Client: The target is an AraC effector-binding domain-containing protein from Bacillaceae, possibly just one domain of it.

Target sequence: MSNGKLTISKPQIVELDEIKLAGRSCSTTMEQKDVKIPNMVEAFHVGDIQNISNRINAPSSYGMYIDPPNWDPDKDEFTWVAAVEVSSLEELPLGLEGKVIPAGRYASLRYNPVEHKELEPYSYLYRWIKESGYEQVGDFGFEYYEPFAGVNTEYTLYFPIK

Starting nanobody: DVQLVESGGGVVQPGGSLRLSCVASGYNLGGAVMGWYRQAPGKEREKVAHILWTDSTNYADSAKGRFTISRDESKNTVYLQMNSLRPEDTAAYYCRALSPYRPDDYWGQGTLVTVSS

Co-folded model of the target and the binder:
């Protein structure tokens, strides 16, 4: 029986303005993700973030997945990006990448990895979008942190929709 | 307290059929990457089939055309329908639930399938 403490917030539909990101990425398989992603994310937050002089809206940060076309989890890698918002993509520190979250409509889900651990958030939001009559689009989604404090950080998950 | 429990294994003659079930508690299967794996004595565990949260399915070459993975979200259950069974299908069969981006990776205890005359 539920203790009543594990109730997840209802997903929401929101409009976002374009968000410019500076970040570090890694490519990984499903089997390696739990080693590769945390190592890259730590390197970004401990080191790279210090070099991003045009960061805005600190202490907020982002984790972003990018899937290959027709992703097969058994064979294909996906990309994870650790990033912060920047005012411009024109002069990024060496070794960092620019990414853009397009302006548009998104479905969002507030998720706490500790309190909501029985629920897989990505598939939950995906199914909610379909059942609500929307369509998830694009090959990406992102987690928004206020701030990032490790793997147990409460975050908002966003999927682009139409 | 996530738990995956397989059932439906047994002894069957070549050419026969079995349906395996995997029931979850403490975790909602409707959104996971669900897979069936098997391990024959003396061999490494191998993937047989998976079903994504999008309902897209994939099968090992050895299973294509004979096995079907499916999901019943109302029962929090994943199935493997196995037809045209062969002696080389003899193995312990395991259910796995995996999050694509979170560090959730759960396994069942297995159910034994024996195909022999």
């Amino acid at each position: 029986m539920s203790n009543g403490k594990l109730t997840i917030s209802k997903p929401q539909i929101v409009e976002l303005d374009e968000i410019k990101l500076a970040g570090r990425s890694c490519s990984t398989t499903m089997e390696q993700k739990d080693v590769k992603i945390p190592n890259m994310v730590e390197a970004f937050h401990v080191g790279d973030i210090q070099n991003i002089s045009n960061r805005i809206n600190a202490p907020s940060s982002y984790g972003m997945y990018i899937d290959p076309p027709n992703w097969d989890p058994d064979k294909d890698e996906f990309t994870w990006v650790a990033a912060v918002e920047v005012s411009s993509l024109e002069e990024l520190p060496l070794g960092l990448e620019g990414k853009v979250i397009p302006a548009g409509r998104y479905a969002s889900l507030r998720y706490n990895p500790v309190e909501h651990k029985e629920l897989e958030p990505y598939s939950y939001l995906y199914r909610w979008i379909k059942e609500s009559g929307y369509e998830q689009v694009g090959d990406f989604g992102f987690e928004y942190y206020e701030p990032f404090a490790g793997v147990n950080t409460e975050y908002t998950l966003y999927f682009p929709i139409k | 307290d996530v738990q995956l429990v397989e059932s439906g294994g047994g002894v069957v003659q070549p050419g026969g059929s079995l349906r395996l079930s995997c029931v979850a508690s403490g975790y909602n299967l409707g959104g996971a990457v669900m897979g069936w794996y098997r391990q024959a004595p003396g061999k490494e565990r191998e993937k047989v089939a998976h079903i994504l949260w999008t309902d897209s399915t994939n099968y090992a070459d050895s299973a294509k055309g004979r096995f079907t993975i499916s999901r019943d979200e109302s029962k929090n259950t994943v199935y493997l329908q196995m037809n045209s069974l062969r002696p080389e299908d003899t193995a312990a069969y395991y259910c796995r639930a995996l999050s694509p981006y979170r560090p959730d990776d759960y396994w069942g205890q297995g159910t034994l399938v024996t195909v022999s005359s």

What is the site like?

Consultant: Numbering each chain sequentially, the target offers aromatic Y65, W71, F78, Y122 and Y126, nonpolar M30 and P73, and acidic D67, D74 and E120. The binder's CDR2 and CDR3 loops reach the aromatics. Every structure and effect here is computed, and none is measured.

Client: What do the binder's CDR3 mutations S99E, P100W and Y101L do?

Consultant: They are predicted to be deleterious. Binder S99 and P100 originally touch target E120, while Y101 sits among the aromatics and hydrogen-bonds to target D67. The variant has no reliable placement; acid beside E120, added bulk or the lost ring could each contribute.

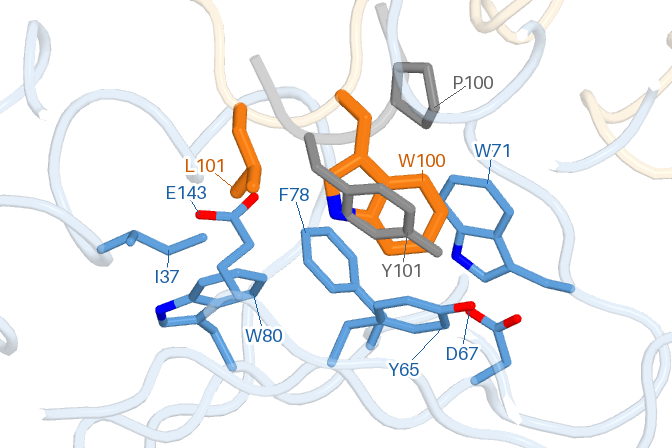
Y101L and P100W near target Y65, D67 and W71, with old side chains gray, new ones orange and target residues blue. Only one of the repeated predictions is pictured each time, with dashes for its possible hydrogen bonds; some don't hold up in repeat predictions, and the text doesn't count them.

Client: And G31I in CDR1, with Y101M and R102M?

Consultant: This scores below the starting design, which remains our template, the best so far. Binder G31 lies near target E120, and R102 bonds through its backbone to target K33. No dependable pose emerges, possibly because position 101 again loses its ring.

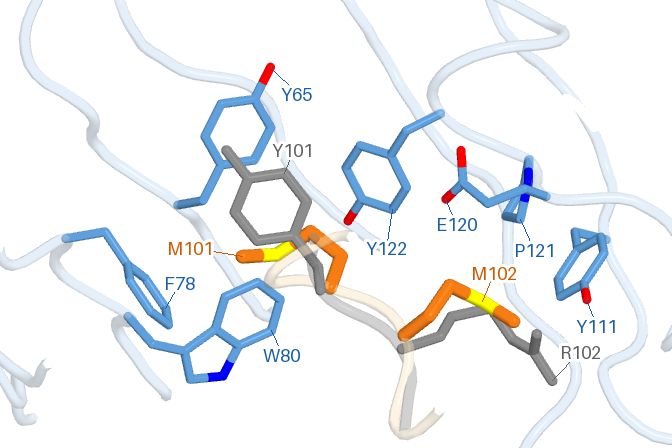
Y101M and R102M near target Y65, F78 and Y122.

Client: What about G31S, L98R and P100Q?

Consultant: That variant scores far above the template and replaces it. Binder S31 rests against target E120. R98 keeps leucine's contact with target M30 and adds salt bridges to E31 and D74. Binder Q100 reaches target M30, W71 and F78 and hydrogen-bonds to D67. Long side chains with polar tips plausibly suit this mixed surface, though no single mutation can take the credit.

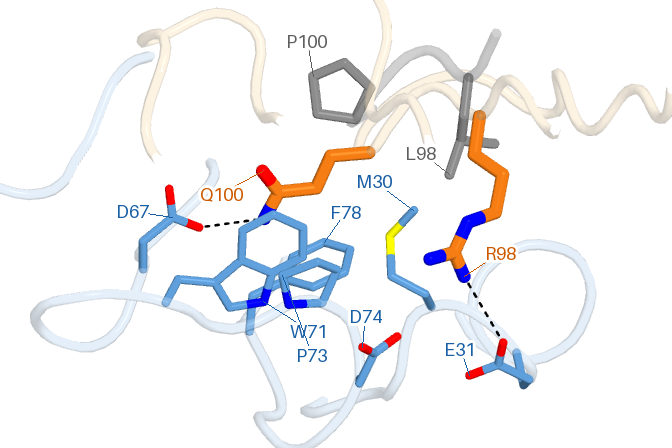
P100Q and L98R with target M30, E31, D67 and D74.

Client: How does L52F in CDR2 fare?

Consultant: It is predicted to be strongly deleterious. Leucine fits against target W71 and P73, whereas phenylalanine leaves the binding mode uncertain. The rigid ring may be too large.

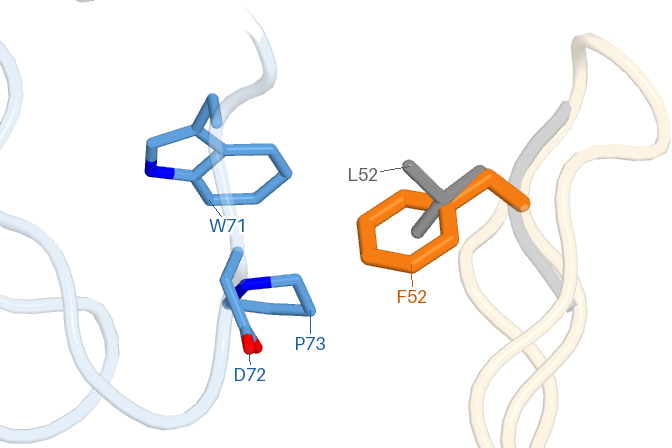
L52F, laid onto the template's pose, beside target W71 and P73.

Client: Suppose G30I in CDR1 accompanies S99N and P103L in CDR3?

Consultant: The result scores far below the template. Binder S99 hydrogen-bonds to target K33 and E120, while G30 and P103 only graze the surface. Larger residues might crowd these spots, but no trustworthy pose shows it.

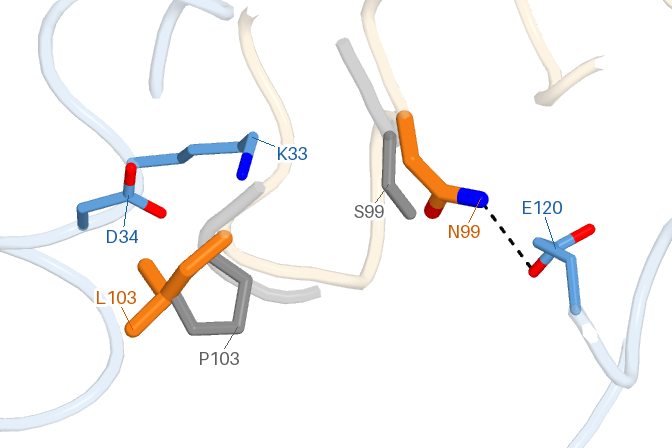
S99N and P103L near target K33, D34 and E120.

Client: And Y27I alone, in CDR1?

Consultant: Strongly deleterious, by prediction, with no settled pose. Tyrosine only brushes target E118 and E120, so contacts don't explain this. It may support the loop's shape.

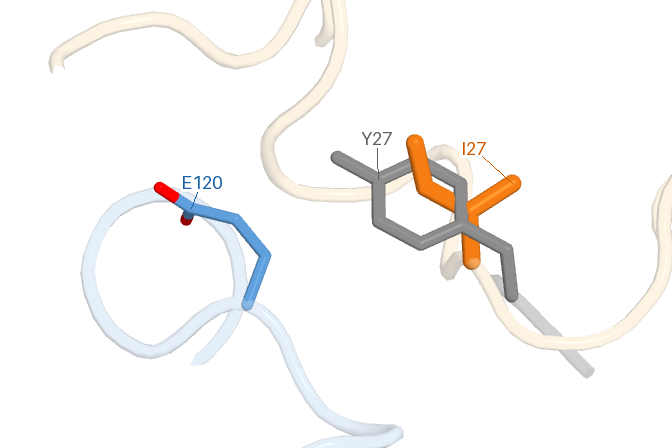
Y27I, overlaid on the template's pose, near target E120.

Client: What of T54V in CDR2, with R96Y and Y101R in CDR3?

Consultant: Together they score far below the template. Binder V54 still touches target Y126, and Y96 loses a marginal contact with target E31. R101 keeps tyrosine's aromatic neighbours and forms a salt bridge with target D67, but binder V33 leaves target W71 and P73. An attractive new charge pair need not improve the whole interface.

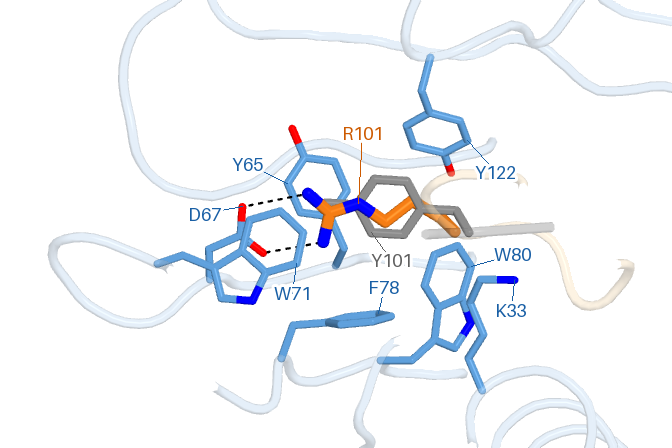
Y101R among target Y65, D67, W80 and Y122.

Client: What happens with Q100M?

Consultant: It is predicted to be deleterious. Methionine retains target M30 and W71 but loses F78 and the hydrogen bond to D67, and the binder shifts. Glutamine's amide probably helps position CDR3.

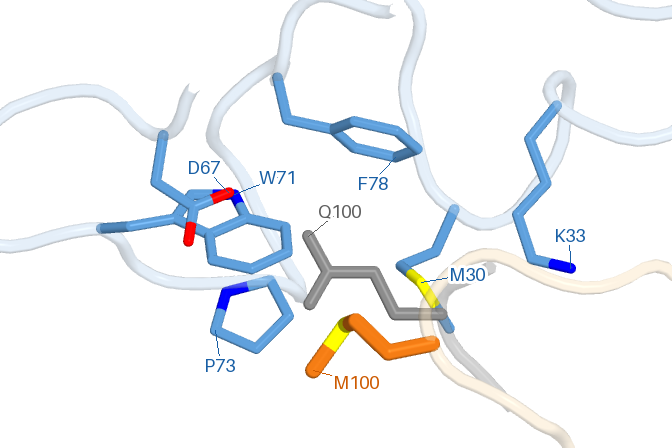
Q100M with target M30, D67, W71 and F78.

Client: How about V33L, N58K and P103V, one in each CDR?

Consultant: The combination is predicted to be neutral, so the template stays. Binder L33 keeps target P73 but loses W71, K58 gains salt bridges to target D72 and D74, and V103 meets target D34. Binder K47 and H50 lose contacts with D74, so gains and losses may cancel.

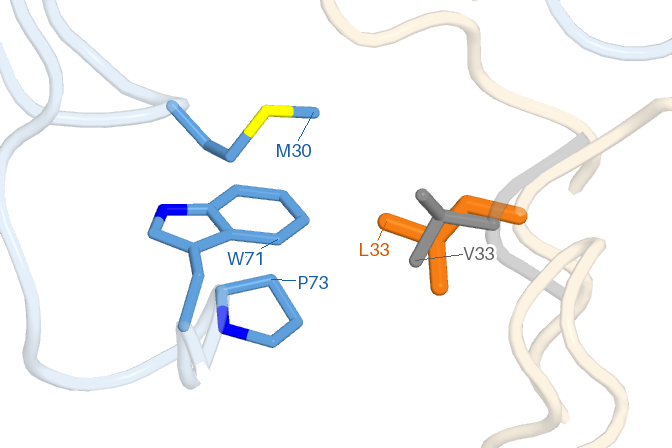
V33L beside target M30, W71 and P73.

Client: And R98Y?

Consultant: It scores below the template. Tyrosine still lies against target M30, but the salt bridges to E31 and D74 go, as does binder V33's packing against target W71 and P73.

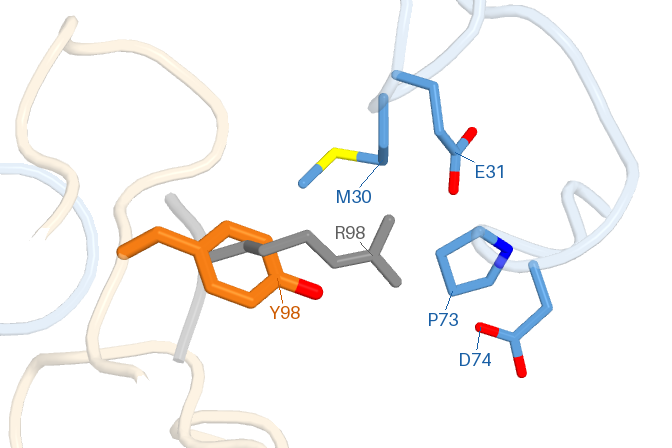
R98Y near target M30, E31 and D74.

Client: How does R98Q compare?

Consultant: It scores about level with the template, which keeps arginine. Glutamine also holds target M30 and loses the same salt bridges, yet binder V33 keeps its contacts. This suggests that tyrosine's problem is shape more than missing charge.

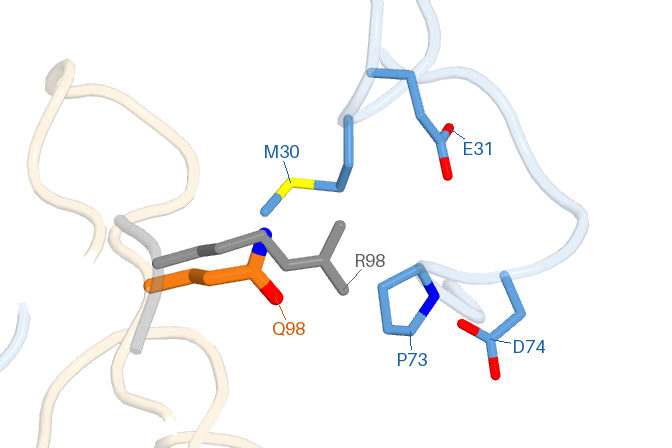
R98Q near target M30, E31 and D74.

Client: What do S31A and S99Y give?

Consultant: The pair is predicted to be deleterious. Binder A31 touches target E120 and S123, while Y99 trades serine's hydrogen bond to E120 for packing. Binder W53 also loses contact with target S123 and R127. The lost hydrogen bond may matter, but neither mutation is isolated.

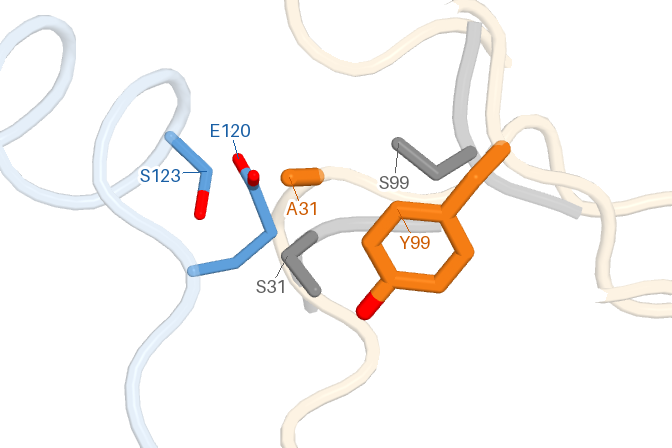
S99Y and S31A beside target E120 and S123.

Client: And S31Y by itself?

Consultant: That scores far below the template. Serine sits close against target E120, and with tyrosine the binder cannot be placed reliably. There is probably room only for a small residue.

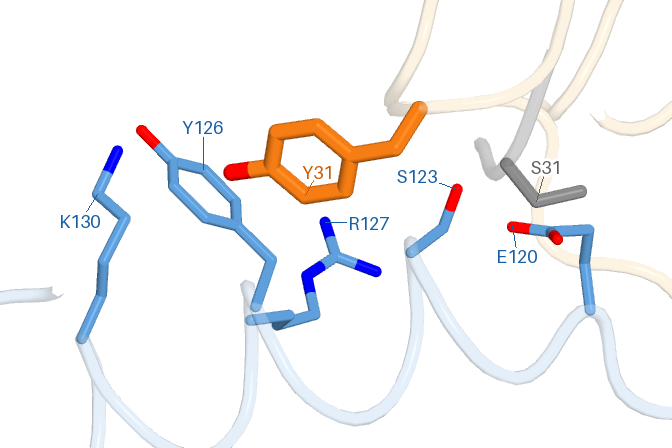
S31Y near target E120, S123 and R127.

Client: What about Y101F with R102D?

Consultant: They are predicted to be beneficial, and both enter the template. Binder F101 stays against target Y65, W80 and Y122, giving up F78 and the hydrogen bond to D67, so the hydroxyl appears dispensable. D102 keeps the backbone bond to target K33, loses arginine's other hydrogen bonds and sits near like-charged E120. These changes don't explain the gain. It may arise in the framework, where binder Y37 now hydrogen-bonds to target D74 and K47 pairs with target D72.

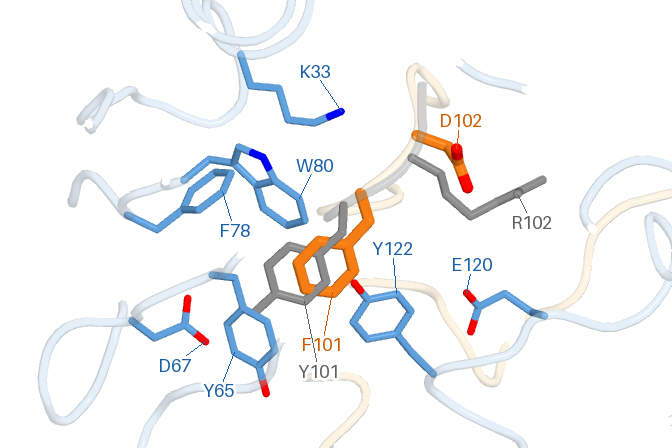
Y101F and R102D with target K33, Y65, W80, E120 and Y122.

Client: Suppose V33I comes with R98D and, in CDR2, D55G?

Consultant: That variant scores far below the template and has no convincing pose. It removes the charges behind binder D55's salt bridge to target K130 and R98's to target D74. Aspartate at 98 may also repel D74.

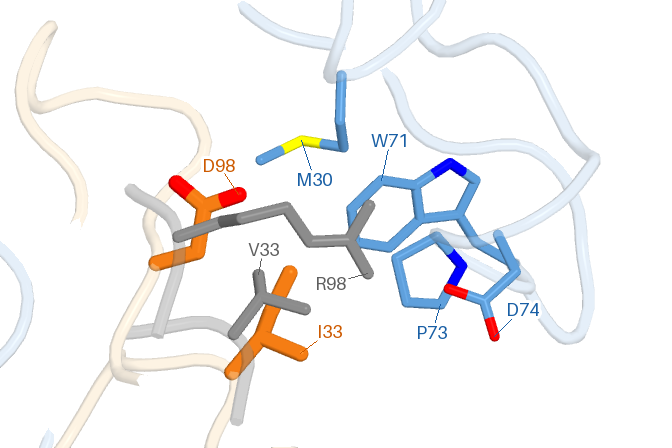
V33I and R98D near target M30, W71, P73 and D74.

Client: And R98Y with Q100Y?

Consultant: They are predicted to be strongly deleterious, and the placement becomes uncertain. Rings replace the flexible side chains that bond to target D74 and D67. R98Y alone is already unfavorable in the earlier template, and Q100Y may add crowding.

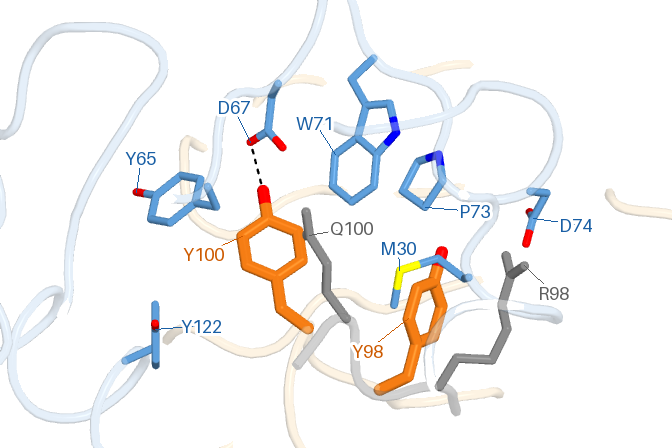
Q100Y and R98Y near target M30, D67, W71 and D74.

Client: What does W53H do in CDR2?

Consultant: It scores below the template. Tryptophan spans target Y65, Y122, Y126 and F159, while histidine keeps only Y126. The smaller, more polar ring seems unable to cover this patch.

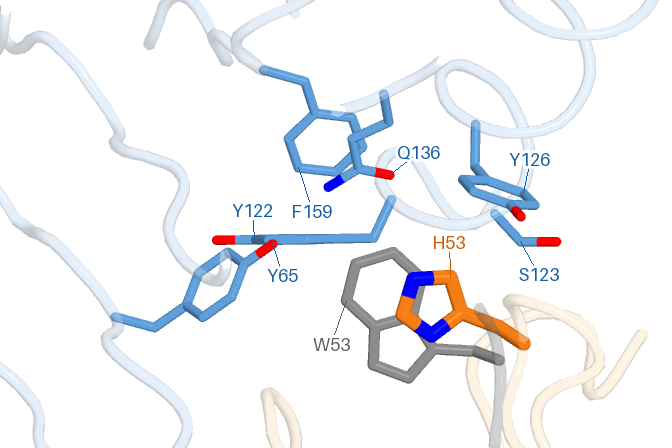
W53H with target Y65, Y122, Y126 and F159.

Client: And V33I alone?

Consultant: It is predicted to be beneficial and is kept. Isoleucine touches target M30, W71 and P73 just as valine does, so its extra carbon may simply fill the space better. This points to D55G, R98D or both as the burden in the earlier combination.

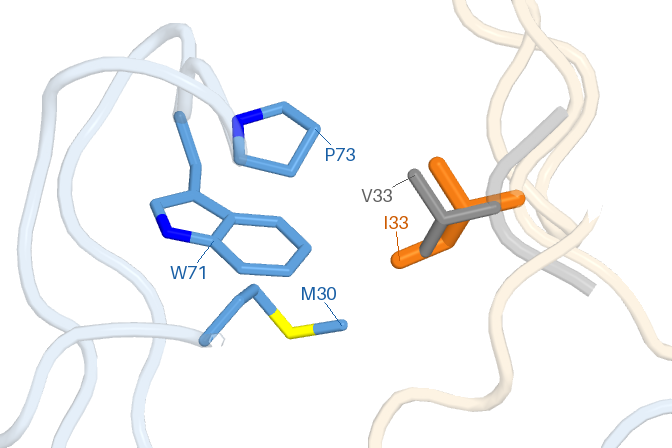
V33I against target M30, W71 and P73.

Client: Which design is best overall?

Consultant: The one carrying G31S, V33I, L98R, P100Q, Y101F and R102D. It scores far above the start, with a confidently predicted interface.

Its sequence: DVQLVESGGGVVQPGGSLRLSCVASGYNLGSAIMGWYRQAPGKEREKVAHILWTDSTNYADSAKGRFTISRDESKNTVYLQMNSLRPEDTAAYYCRARSQFDPDDYWGQGTLVTVSS

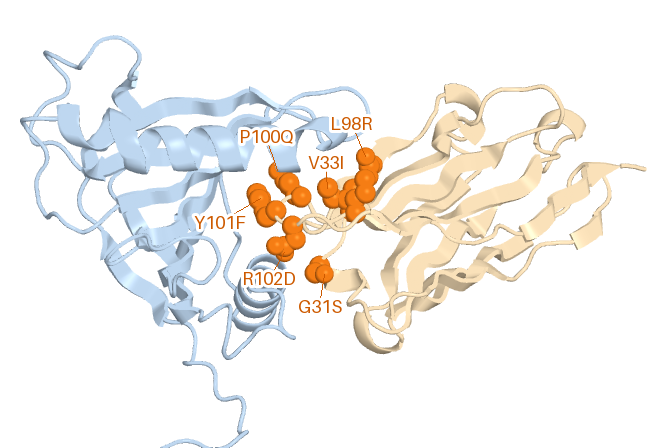
The final complex, with the target pale blue, the binder pale orange and side chains that differ from the start as orange spheres.

Client: So what does this target want from a binder?

Consultant: The predictions favor aromatic residues on the target's aromatic patch: tryptophan at binder position 53 and a ring such as phenylalanine at 101. Against target W71 and P73 they favor aliphatic shapes, isoleucine at 33 and leucine at 52. Glutamine at 100 combines packing with a hydrogen bond to target D67, and small serines suit binder positions 31 and 99.

Around this core, binder Y37, K47, R96 and R98 meet target D74, and binder D55 pairs with target K130. Position 98 accepts glutamine about as well as arginine, so a flexible polar side chain may be enough there.

The predictions disfavor bulky rings at binder positions 31, 52 and 98, histidine at 53, methionine at 100 and isoleucine in place of Y27. Less certainly, because the mutations come in groups, they also disfavor acid at 98 or 99 and losing the ring at 101.